The starting design is a 63-residue minibinder that lays two helices against BssR, a biofilm formation regulator from Kosakonia.

Target sequence: MTADELARRLVMKLMTARTDLAAYIQMRKAKGYMSVNENDRLREMFFALALEIRDKSERLQEIQDRDTRSAMYSAEEALSSAAVSLMSGRRDCANFISVNVDKLELSLNILDYSIQYLNEHSPLAEA

Starting binder sequence: SDAEWFRFMIRWFDFFLGSPKLLREIEEVLEEAEEAVREGELDVDPEEVAELLEAVRERIRQH

Backbone model:
């Protein structure tokens, strides 16, 4: 599998993570709390994807376009930061948590910007 | 659960220490955890939280 093919597969996972983060933020703003189960699930998914990108970093360095490499690393950092933000927050009872939305929105904005480049401007978008 | 929160922190701690841009964020999480332990809101051993926080602060000083 080429570095470009690897990156395209990772972009698909990033889009899923972005959708889930956006949905989490929307529900958190609407309800004021989220279930601990959903919070834990997202945290694990975000760190697992961030680790996958870090583990593939030598392969990703083979990508010729510098801005594509930068967007991948920015997306990794946004996921890692989002996962850390999901570790904090006030627990109102055993099943619910109130996470700081401002930090999550920052991560989402960075993730969105990175994915937009990867889908619209990067040579990866040539399919 | 509080035990799952702590297991998650331990499981990924080497990842955190290898992420210079995350160190300040993790420091903040651990500082909040110290306060939560003092207030009885987080059921984790306070000495273990303090050890993780010092490890993060030591790594910050090295960078």
């Amino acid at each position: 599998m080429t570095a470009d093919e690897l990156a395209r597969r990772l972009v698909m996972k990033l889009m899923t993570a972005r959708t889930d983060l956006a949905a989490y933020i929307q529900m958190r703003k609407a309800k004021g709390y989220m279930s601990v189960n959903e919070n834990d699930r997202l945290r694990e998914m975000f760190f697992a994807l961030a680790l996958e990108i870090r583990d593939k970093s030598e392969r990703l360095q083979e990508i010729q376009d510098r801005d594509t490499r930068s967007a991948m690393y920015s997306a990794e950092e946004a996921l890692s930061s989002a996962a850390v933000s999901l570790m904090s927050g006030r627990r109102d009872c055993a099943n619910f948590i109130s996470v700081n939305v401002d930090k999550l929105e920052l991560s989402l904005n960075i993730l969105d910007y990175s994915i937009q480049y990867l889908n619209e401007h990067s040579p990866l978008a040539e399919a | 659960s509080d035990a799952e929160w702590f297991r998650f922190m331990i499981r990924w701690f080497d990842f955190f220490l290898g992420s210079p841009k995350l160190l300040r964020e993790i420091e903040e999480v651990l500082e909040e955890a110290e306060e939560a332990v003092r207030e009885g809101e987080l059921d984790v051993d306070p000495e273990e939280v303090a050890e993780l926080l010092e490890a993060v602060r030591e790594r910050i000083r090295q960078h």

The binder's first helix presents a row of aromatic side chains, W5, F8, W12, F15 and F16, to a hydrophobic patch around target F47, L51 and M87. Its second helix rests L22, I26 and V29 along the target's surface from S80 to M87. Salt bridges join binder R11, K21 and E28 to target E44, E77 and K103, respectively.

All structures and binding effects here come from computation, not experiment. Every mutation is in the binder, and each design is built from and compared with the best design so far.

What does L22P do, putting proline in place of a second-helix leucine that lies against target S80, S81 and V84?

Result: Predicted affinity decreases sharply, and the binder can no longer be placed reliably on the target. Proline lacks the backbone hydrogen that a helix uses for hydrogen bonding, so it probably distorts the helix as well as removing leucine's packing. L22 stays.

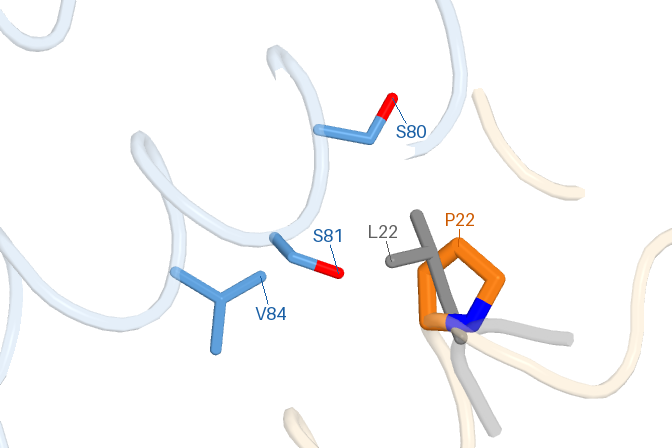
L22P beside target S80, S81 and V84, with the old side chain in gray, the new one in orange and target residues in blue. Here and below, any dashes link polar atoms that lie close in one sampled model; only those that persist from model to model count as bonds in the text.

In the first helix, F16 touches target F47 and M87. How does the design fare with F16L?

Result: Predicted binding is essentially unchanged. Leucine keeps the contact with target F47 but loses target M87, which suggests that an aromatic ring is dispensable here. The starting design remains the best so far.

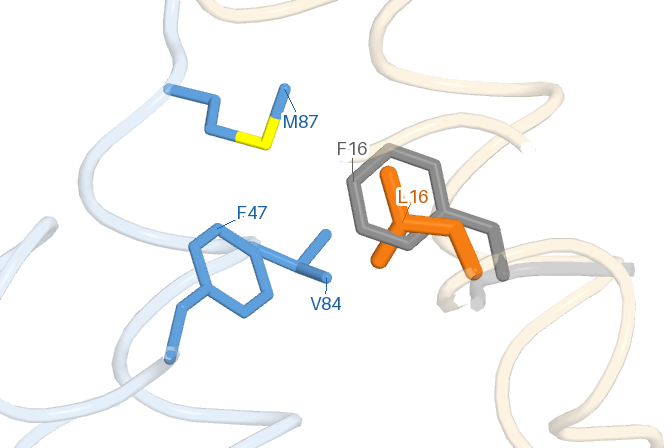
F16L with target F47, V84 and M87.

What happens when F15N and E28M come together? F15 sits among target F47, A50, L51, R54 and S80, its backbone hydrogen-bonded to that arginine, while E28 pairs with target K103.

Result: The pair is predicted to diminish binding and is set aside. No dependable bound structure emerges. Losing a broad hydrophobic contact, a salt bridge or both could be responsible.

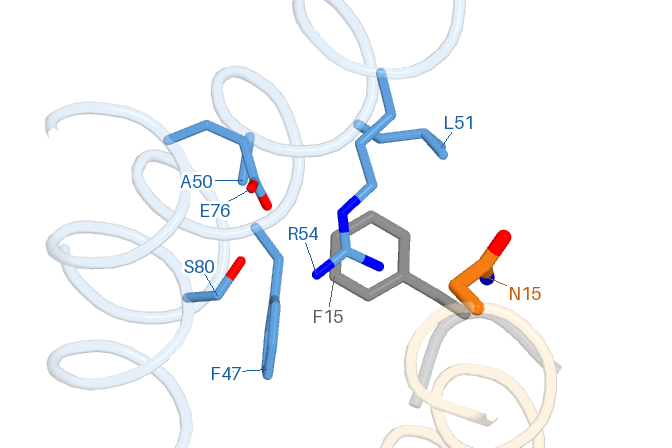
F15N amid target F47, A50, L51, R54, E76 and S80.

And if E28M, removing the charge that faces target K103, is instead paired with F16Q, replacing the ring on target F47 and M87?

Result: This is also a predicted loss, with the binder's position uncertain, and neither mutation is kept. E28M is common to both designs and so is a suspect, but neither design separates it from its partner.

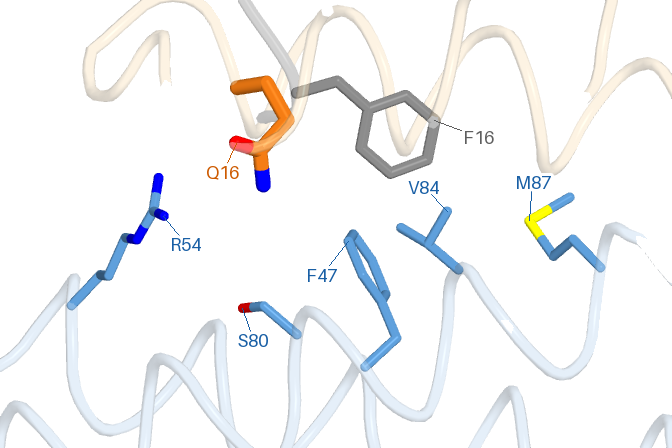
F16Q near target F47, R54, S80, V84 and M87.

S19, in the loop between the two helices, hydrogen-bonds to target R54. What follows from S19N?

Result: Predicted affinity increases greatly, making this the best design so far. Yet N19 only grazes target R54, W5 loses its hydrogen bond to the backbone of target M87, and F15 loses both its contact with target A50 and its backbone bond to target R54. The contacts do not explain the gain. Asparagine readily adopts turn conformations, so it may suit the loop better.

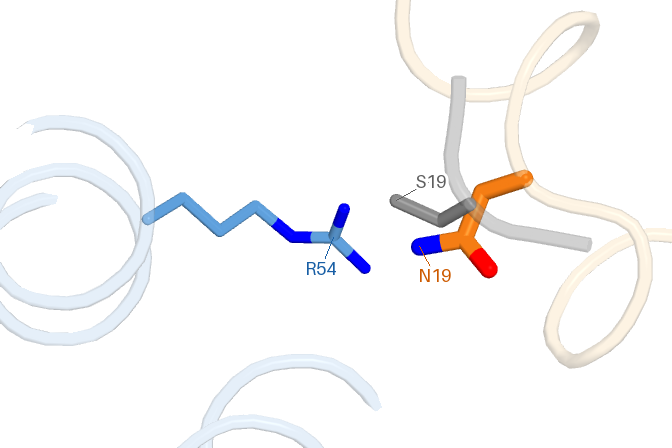
S19N next to target R54.

With N19 carried forward, what is the effect of F15V and K21L? F15 now touches target F47, L51 and R54, and K21 lies against target E77 in a salt bridge.

Result: The predicted loss is large, and no binding arrangement can be trusted. Valine is much shorter than phenylalanine and less comfortable in a helix, and leucine cannot pair with a negative charge, so either may contribute. Both are dropped.

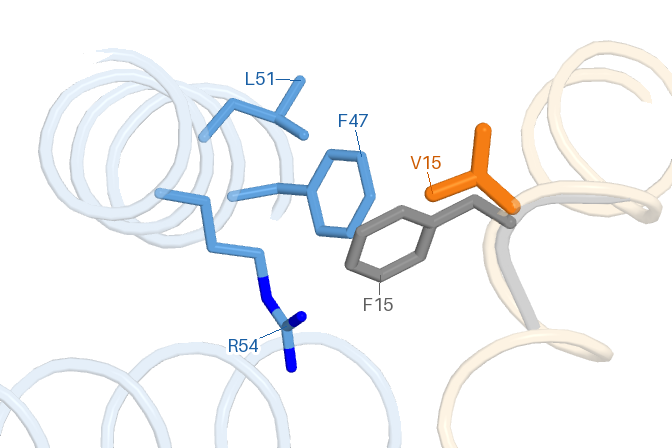
F15V, overlaid on the earlier design's pose, with target F47, L51 and R54.

What if two first-helix side chains shrink at once, through M9A and W12L? M9 rests on target M87, and W12 on target F47 and L51.

Result: Together they are predicted to boost binding, and both join N19 in the best design so far. A9 hardly reaches target M87, while L12 settles against target F47, V84 and M87. W5 regains its hydrogen bond, F8 reaches target A83 and R11 meets target F47, although F16, K21 and L22 each give up some packing. Less bulk may let the helix seat more snugly, but the credit belongs to the pair.

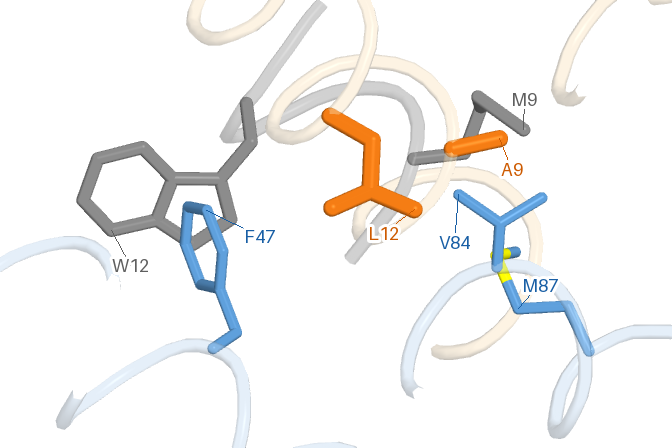
W12L and M9A with target F47, V84 and M87, the old binder overlaid on the new pose.

Neither E34 nor A36, in the second helix, keeps steady contact with the target. What do E34Q and A36Q bring?

Result: Predicted affinity stays about level, and the pair is not adopted. Q34 remains out of contact, Q36 hydrogen-bonds to the backbone of target G89, and binder E39 pairs with target R90. Binder E4 also comes close to target D40, and repulsion between these acids might offset the new bonds.

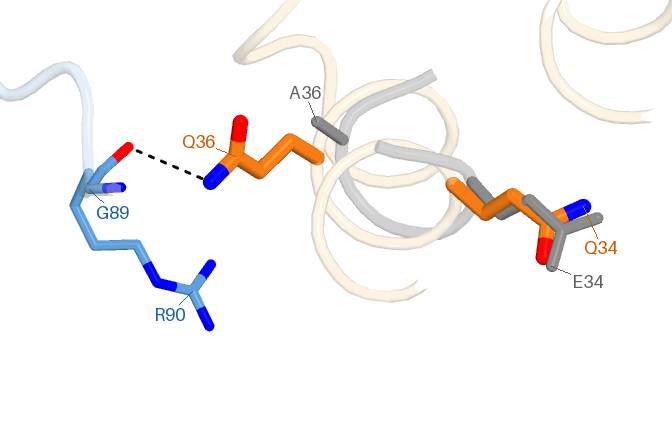
A36Q and E34Q with target G89 and R90.

How does the binder respond to D14P with K21R? D14 sits in the first helix without a lasting target contact, and K21 pairs with target E77.

Result: Predicted binding falls steeply, so both are discarded. R21 preserves the salt bridge and P14 stays off the target, but F8, L12 and L22 lose contact with target A83, V84 and E77, respectively. Proline disturbing the helix is the likelier cause, though it is not tested alone.

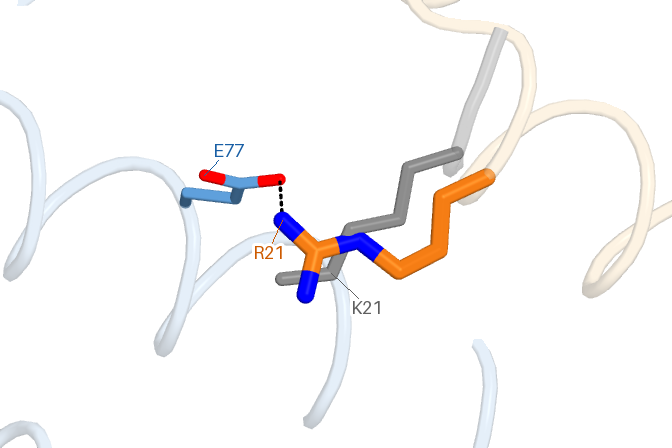
K21R facing target E77.

W5 lies on target M87 and hydrogen-bonds to its backbone, while L12 touches target F47, V84 and M87. What comes of W5F plus L12I?

Result: The pair is predicted to diminish binding greatly, leaves no convincing complex and is not kept. Both swaps preserve hydrophobic character, but phenylalanine lacks tryptophan's hydrogen-bond donor, and isoleucine branches closer to the backbone than leucine. Either difference could spoil the fit around target M87.

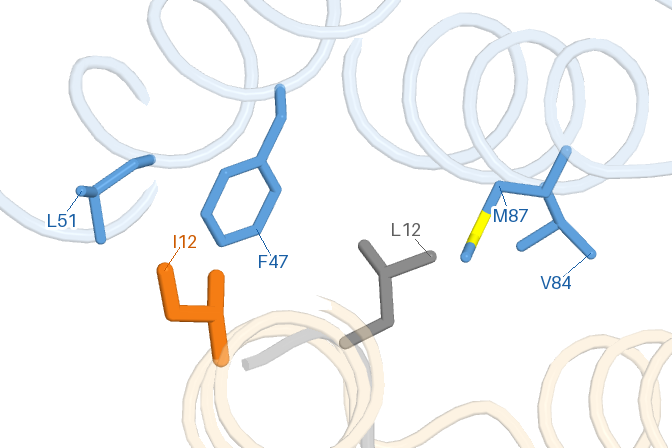
L12I, overlaid on the earlier design's pose, with target F47, L51, V84 and M87.

What does a leucine-to-isoleucine swap do by itself, as L22I, where the leucine now touches target E77, S80 and S81?

Result: Predicted affinity decreases, and L22 is retained. I22 holds target S80 and S81 but misses E77. Binder E25 and V29 gain packing, while F8, F15 and F16 lose target A83, A50 and V84, respectively. Since the two side chains are the same size, shape seems to matter, perhaps by shifting how both helices sit.

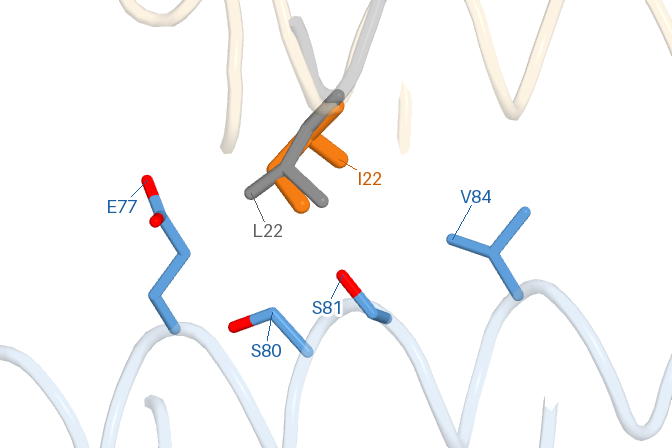
L22I against target E77, S80, S81 and V84.

What about L12Y together with F15E? L12 contacts target F47, V84 and M87, and F15 currently covers target F47, A50, L51 and R54, with a backbone hydrogen bond to the arginine.

Result: A large predicted loss rules the pair out. Y12 keeps only target F47, E15 merely brushes target R54, and F8 loses target E44 and A83. New contacts from F16 to target R54 and V29 to target S88 do not compensate. Glutamate probably suits the hydrophobic patch poorly, and tyrosine may not fit where leucine does.

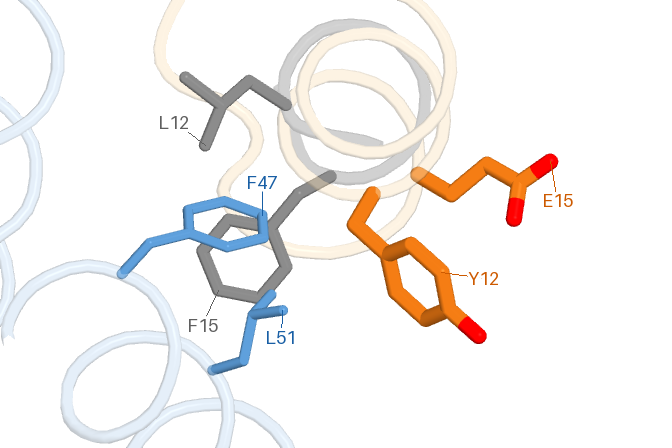
F15E and L12Y with target F47 and L51, the old binder overlaid on the new pose.

Near the binder's N-terminus, D2 now forms a salt bridge with target R91. What happens when D2Q neutralizes it?

Result: This single mutation is predicted to diminish binding severely, so D2 stays. Q2 scarcely meets target R91, F8 loses target A83, and L22 loses target E77 and S80. The charge pair may anchor the end of the helix and so steady packing farther along.

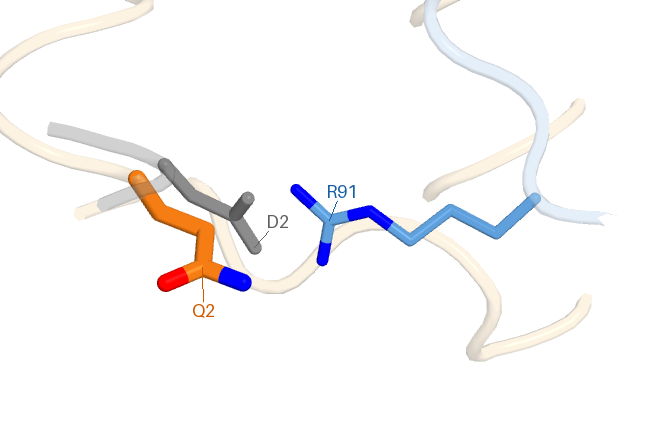
D2Q beside target R91.

Suppose A9M restores methionine where alanine hardly reaches target M87, while L22I replaces the leucine on target E77, S80 and S81. Where does that leave the design?

Result: Predicted affinity decreases, and neither mutation carries forward. M9 rests on target M87 again and K21 hydrogen-bonds to target S81, but I22, F8 and F16 miss target E77, A83 and V84, respectively. Those losses also occur with L22I alone, which suggests that isoleucine is the main cause.

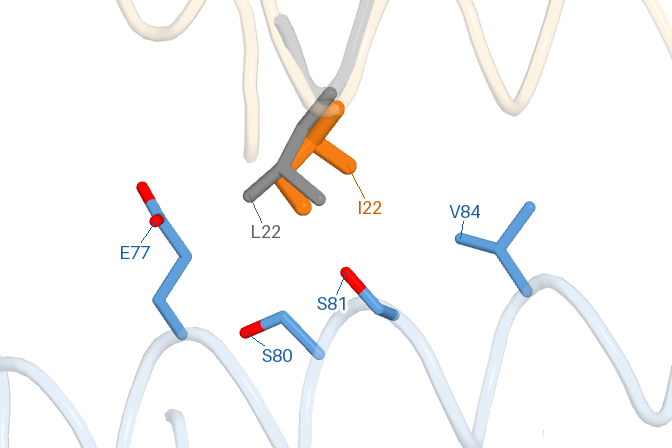
L22I with target E77, S80, S81 and V84.

R11 pairs with target E44 and leans on target F47. How does R11V fare alongside L22Y, at the position facing target E77, S80 and S81?

Result: The predicted loss is large, with no clear placement for the binder, and both are rejected. Valine gives up arginine's charge and reach, while tyrosine may be too bulky to lie against the target helix. Their effects cannot be separated.

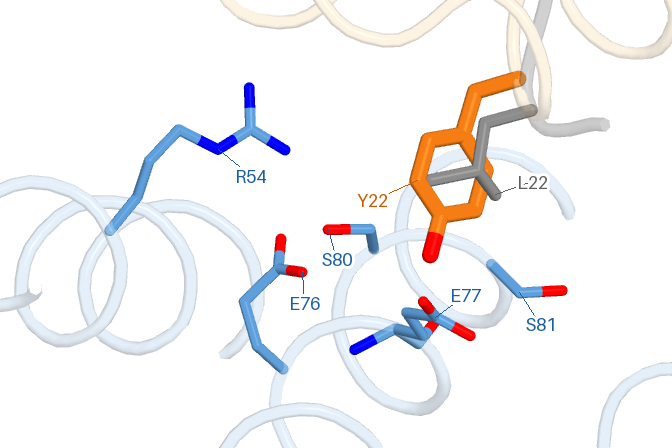
L22Y among target R54, E76, E77, S80 and S81.

What if rings replace two charged side chains, through K21H and E28W? The old residues form salt bridges with target E77 and K103, respectively.

Result: The combination is predicted to diminish binding and is left behind. H21 finds no steady partner, W28 only skims target K103, and L22 slips off target E77, although W5 gains contact with target R90. Losing one or both charge pairs is a plausible cause.

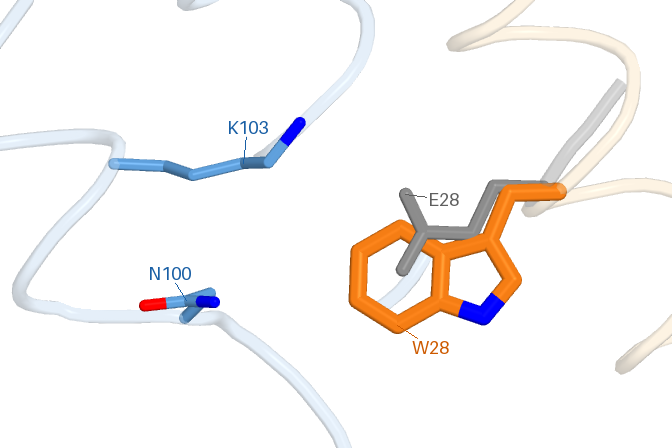
E28W near target N100 and K103.

How does tyrosine serve at two aromatic positions, as W5Y and F15Y? W5 both touches and hydrogen-bonds to target M87, and F15 nestles among target F47, A50, L51 and R54.

Result: Predicted affinity drops greatly and the bound arrangement becomes uncertain, so W5 and F15 remain. Tyrosine's hydroxyl may be misplaced for the bond that tryptophan makes, or costly to bury at position 15.

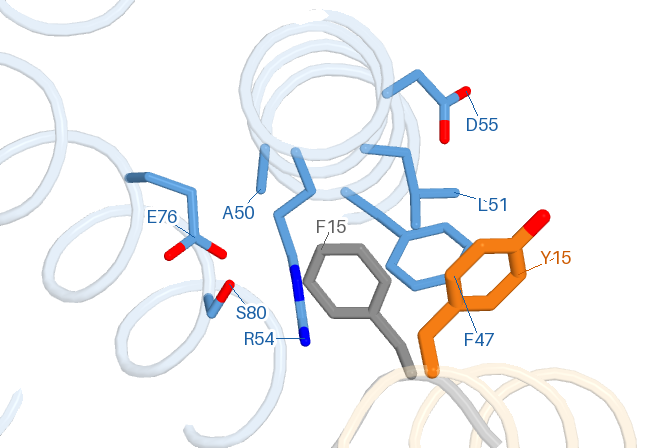
F15Y surrounded by target F47, A50, L51, R54, D55, E76 and S80.

F8 spans target R43, E44, F47, A83 and M87, while F16 now rests on target S80 and V84. What do F8W and F16T do together?

Result: They give a predicted loss and are not retained. W8 keeps its neighbors except target A83, which L12 picks up, and T16 makes no lasting contact. R11 loses its salt bridge to target E44, and L22 its contact with target E77. The larger ring may crowd the site, or threonine may weaken the helix while offering the target nothing.

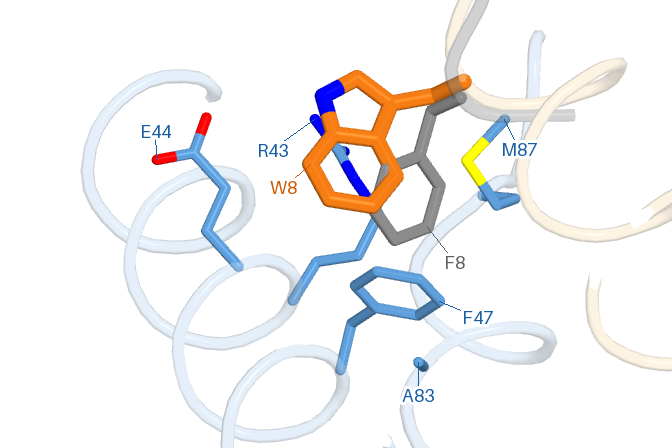
F8W with target R43, E44, F47, A83 and M87.

What happens with F16N, replacing that same ring on target S80 and V84, and A36K, at a position with no steady target contact?

Result: Predicted affinity increases, and both mutations are kept. N16 hydrogen-bonds to target S80, and K36 to the backbone of target G89. L12, F15 and E32 add packing against target A83, S80 and S88, respectively. A small amide plausibly suits the serine, and a long lysine can reach the target's loop. Neither earns sole credit, particularly as Q36 bonds to the same glycine in a design with no predicted gain.

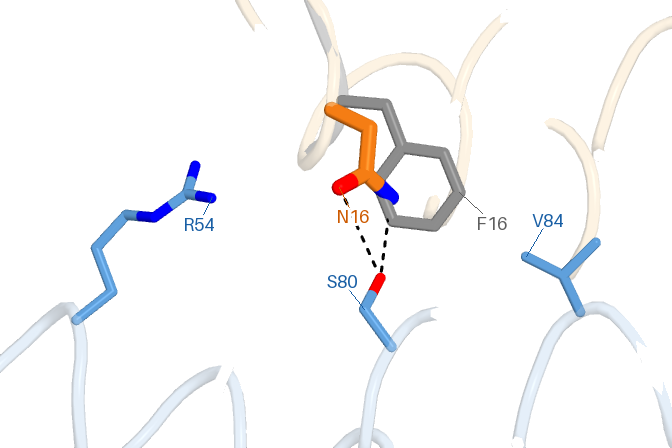
F16N with target R54, S80 and V84.

This design is the best overall. It carries M9A, W12L, F16N, S19N and A36K, has a confidently modelled interface, and is predicted to bind far better than the starting design.

Final binder sequence: SDAEWFRFAIRLFDFNLGNPKLLREIEEVLEEAEEKVREGELDVDPEEVAELLEAVRERIRQH

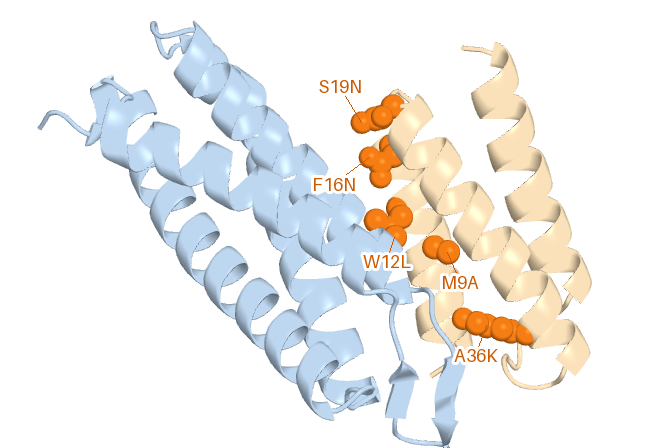
The final complex, with the target in pale blue, the binder in pale orange and side chains that differ from the start as orange spheres.

Against BssR, the predictions favor a closely fitted hydrophobic face over target F47, L51, V84 and M87. On the binder, that means tryptophan at 5 to pack and donate a hydrogen bond, phenylalanines at 8 and 15, and leucines at 12 and 22, supported by I26 and V29. More bulk is not always preferred, as the pairing of alanine at 9 with leucine at 12 shows.

Around that core, they favor matched polar partners. Binder D2, K21, E28 and E39 pair with target R91, E77, K103 and R90, respectively, and binder E41 engages target R90 and R91. Asparagine is strongly favored at loop position 19, where it hydrogen-bonds to target E77 in the final complex. Asparagine at 16 and lysine at 36 are favored as a pair, bonding to target S80 and G89.

The clearest things to avoid, judging from single mutations, are neutralizing D2 and replacing L22 with proline or isoleucine. Less certainly, because the mutations come in pairs, the predictions also disfavor proline in the first helix, substitutes for W5, F8 or F15, isoleucine or tyrosine at 12, and removing the charges of R11, K21 or E28.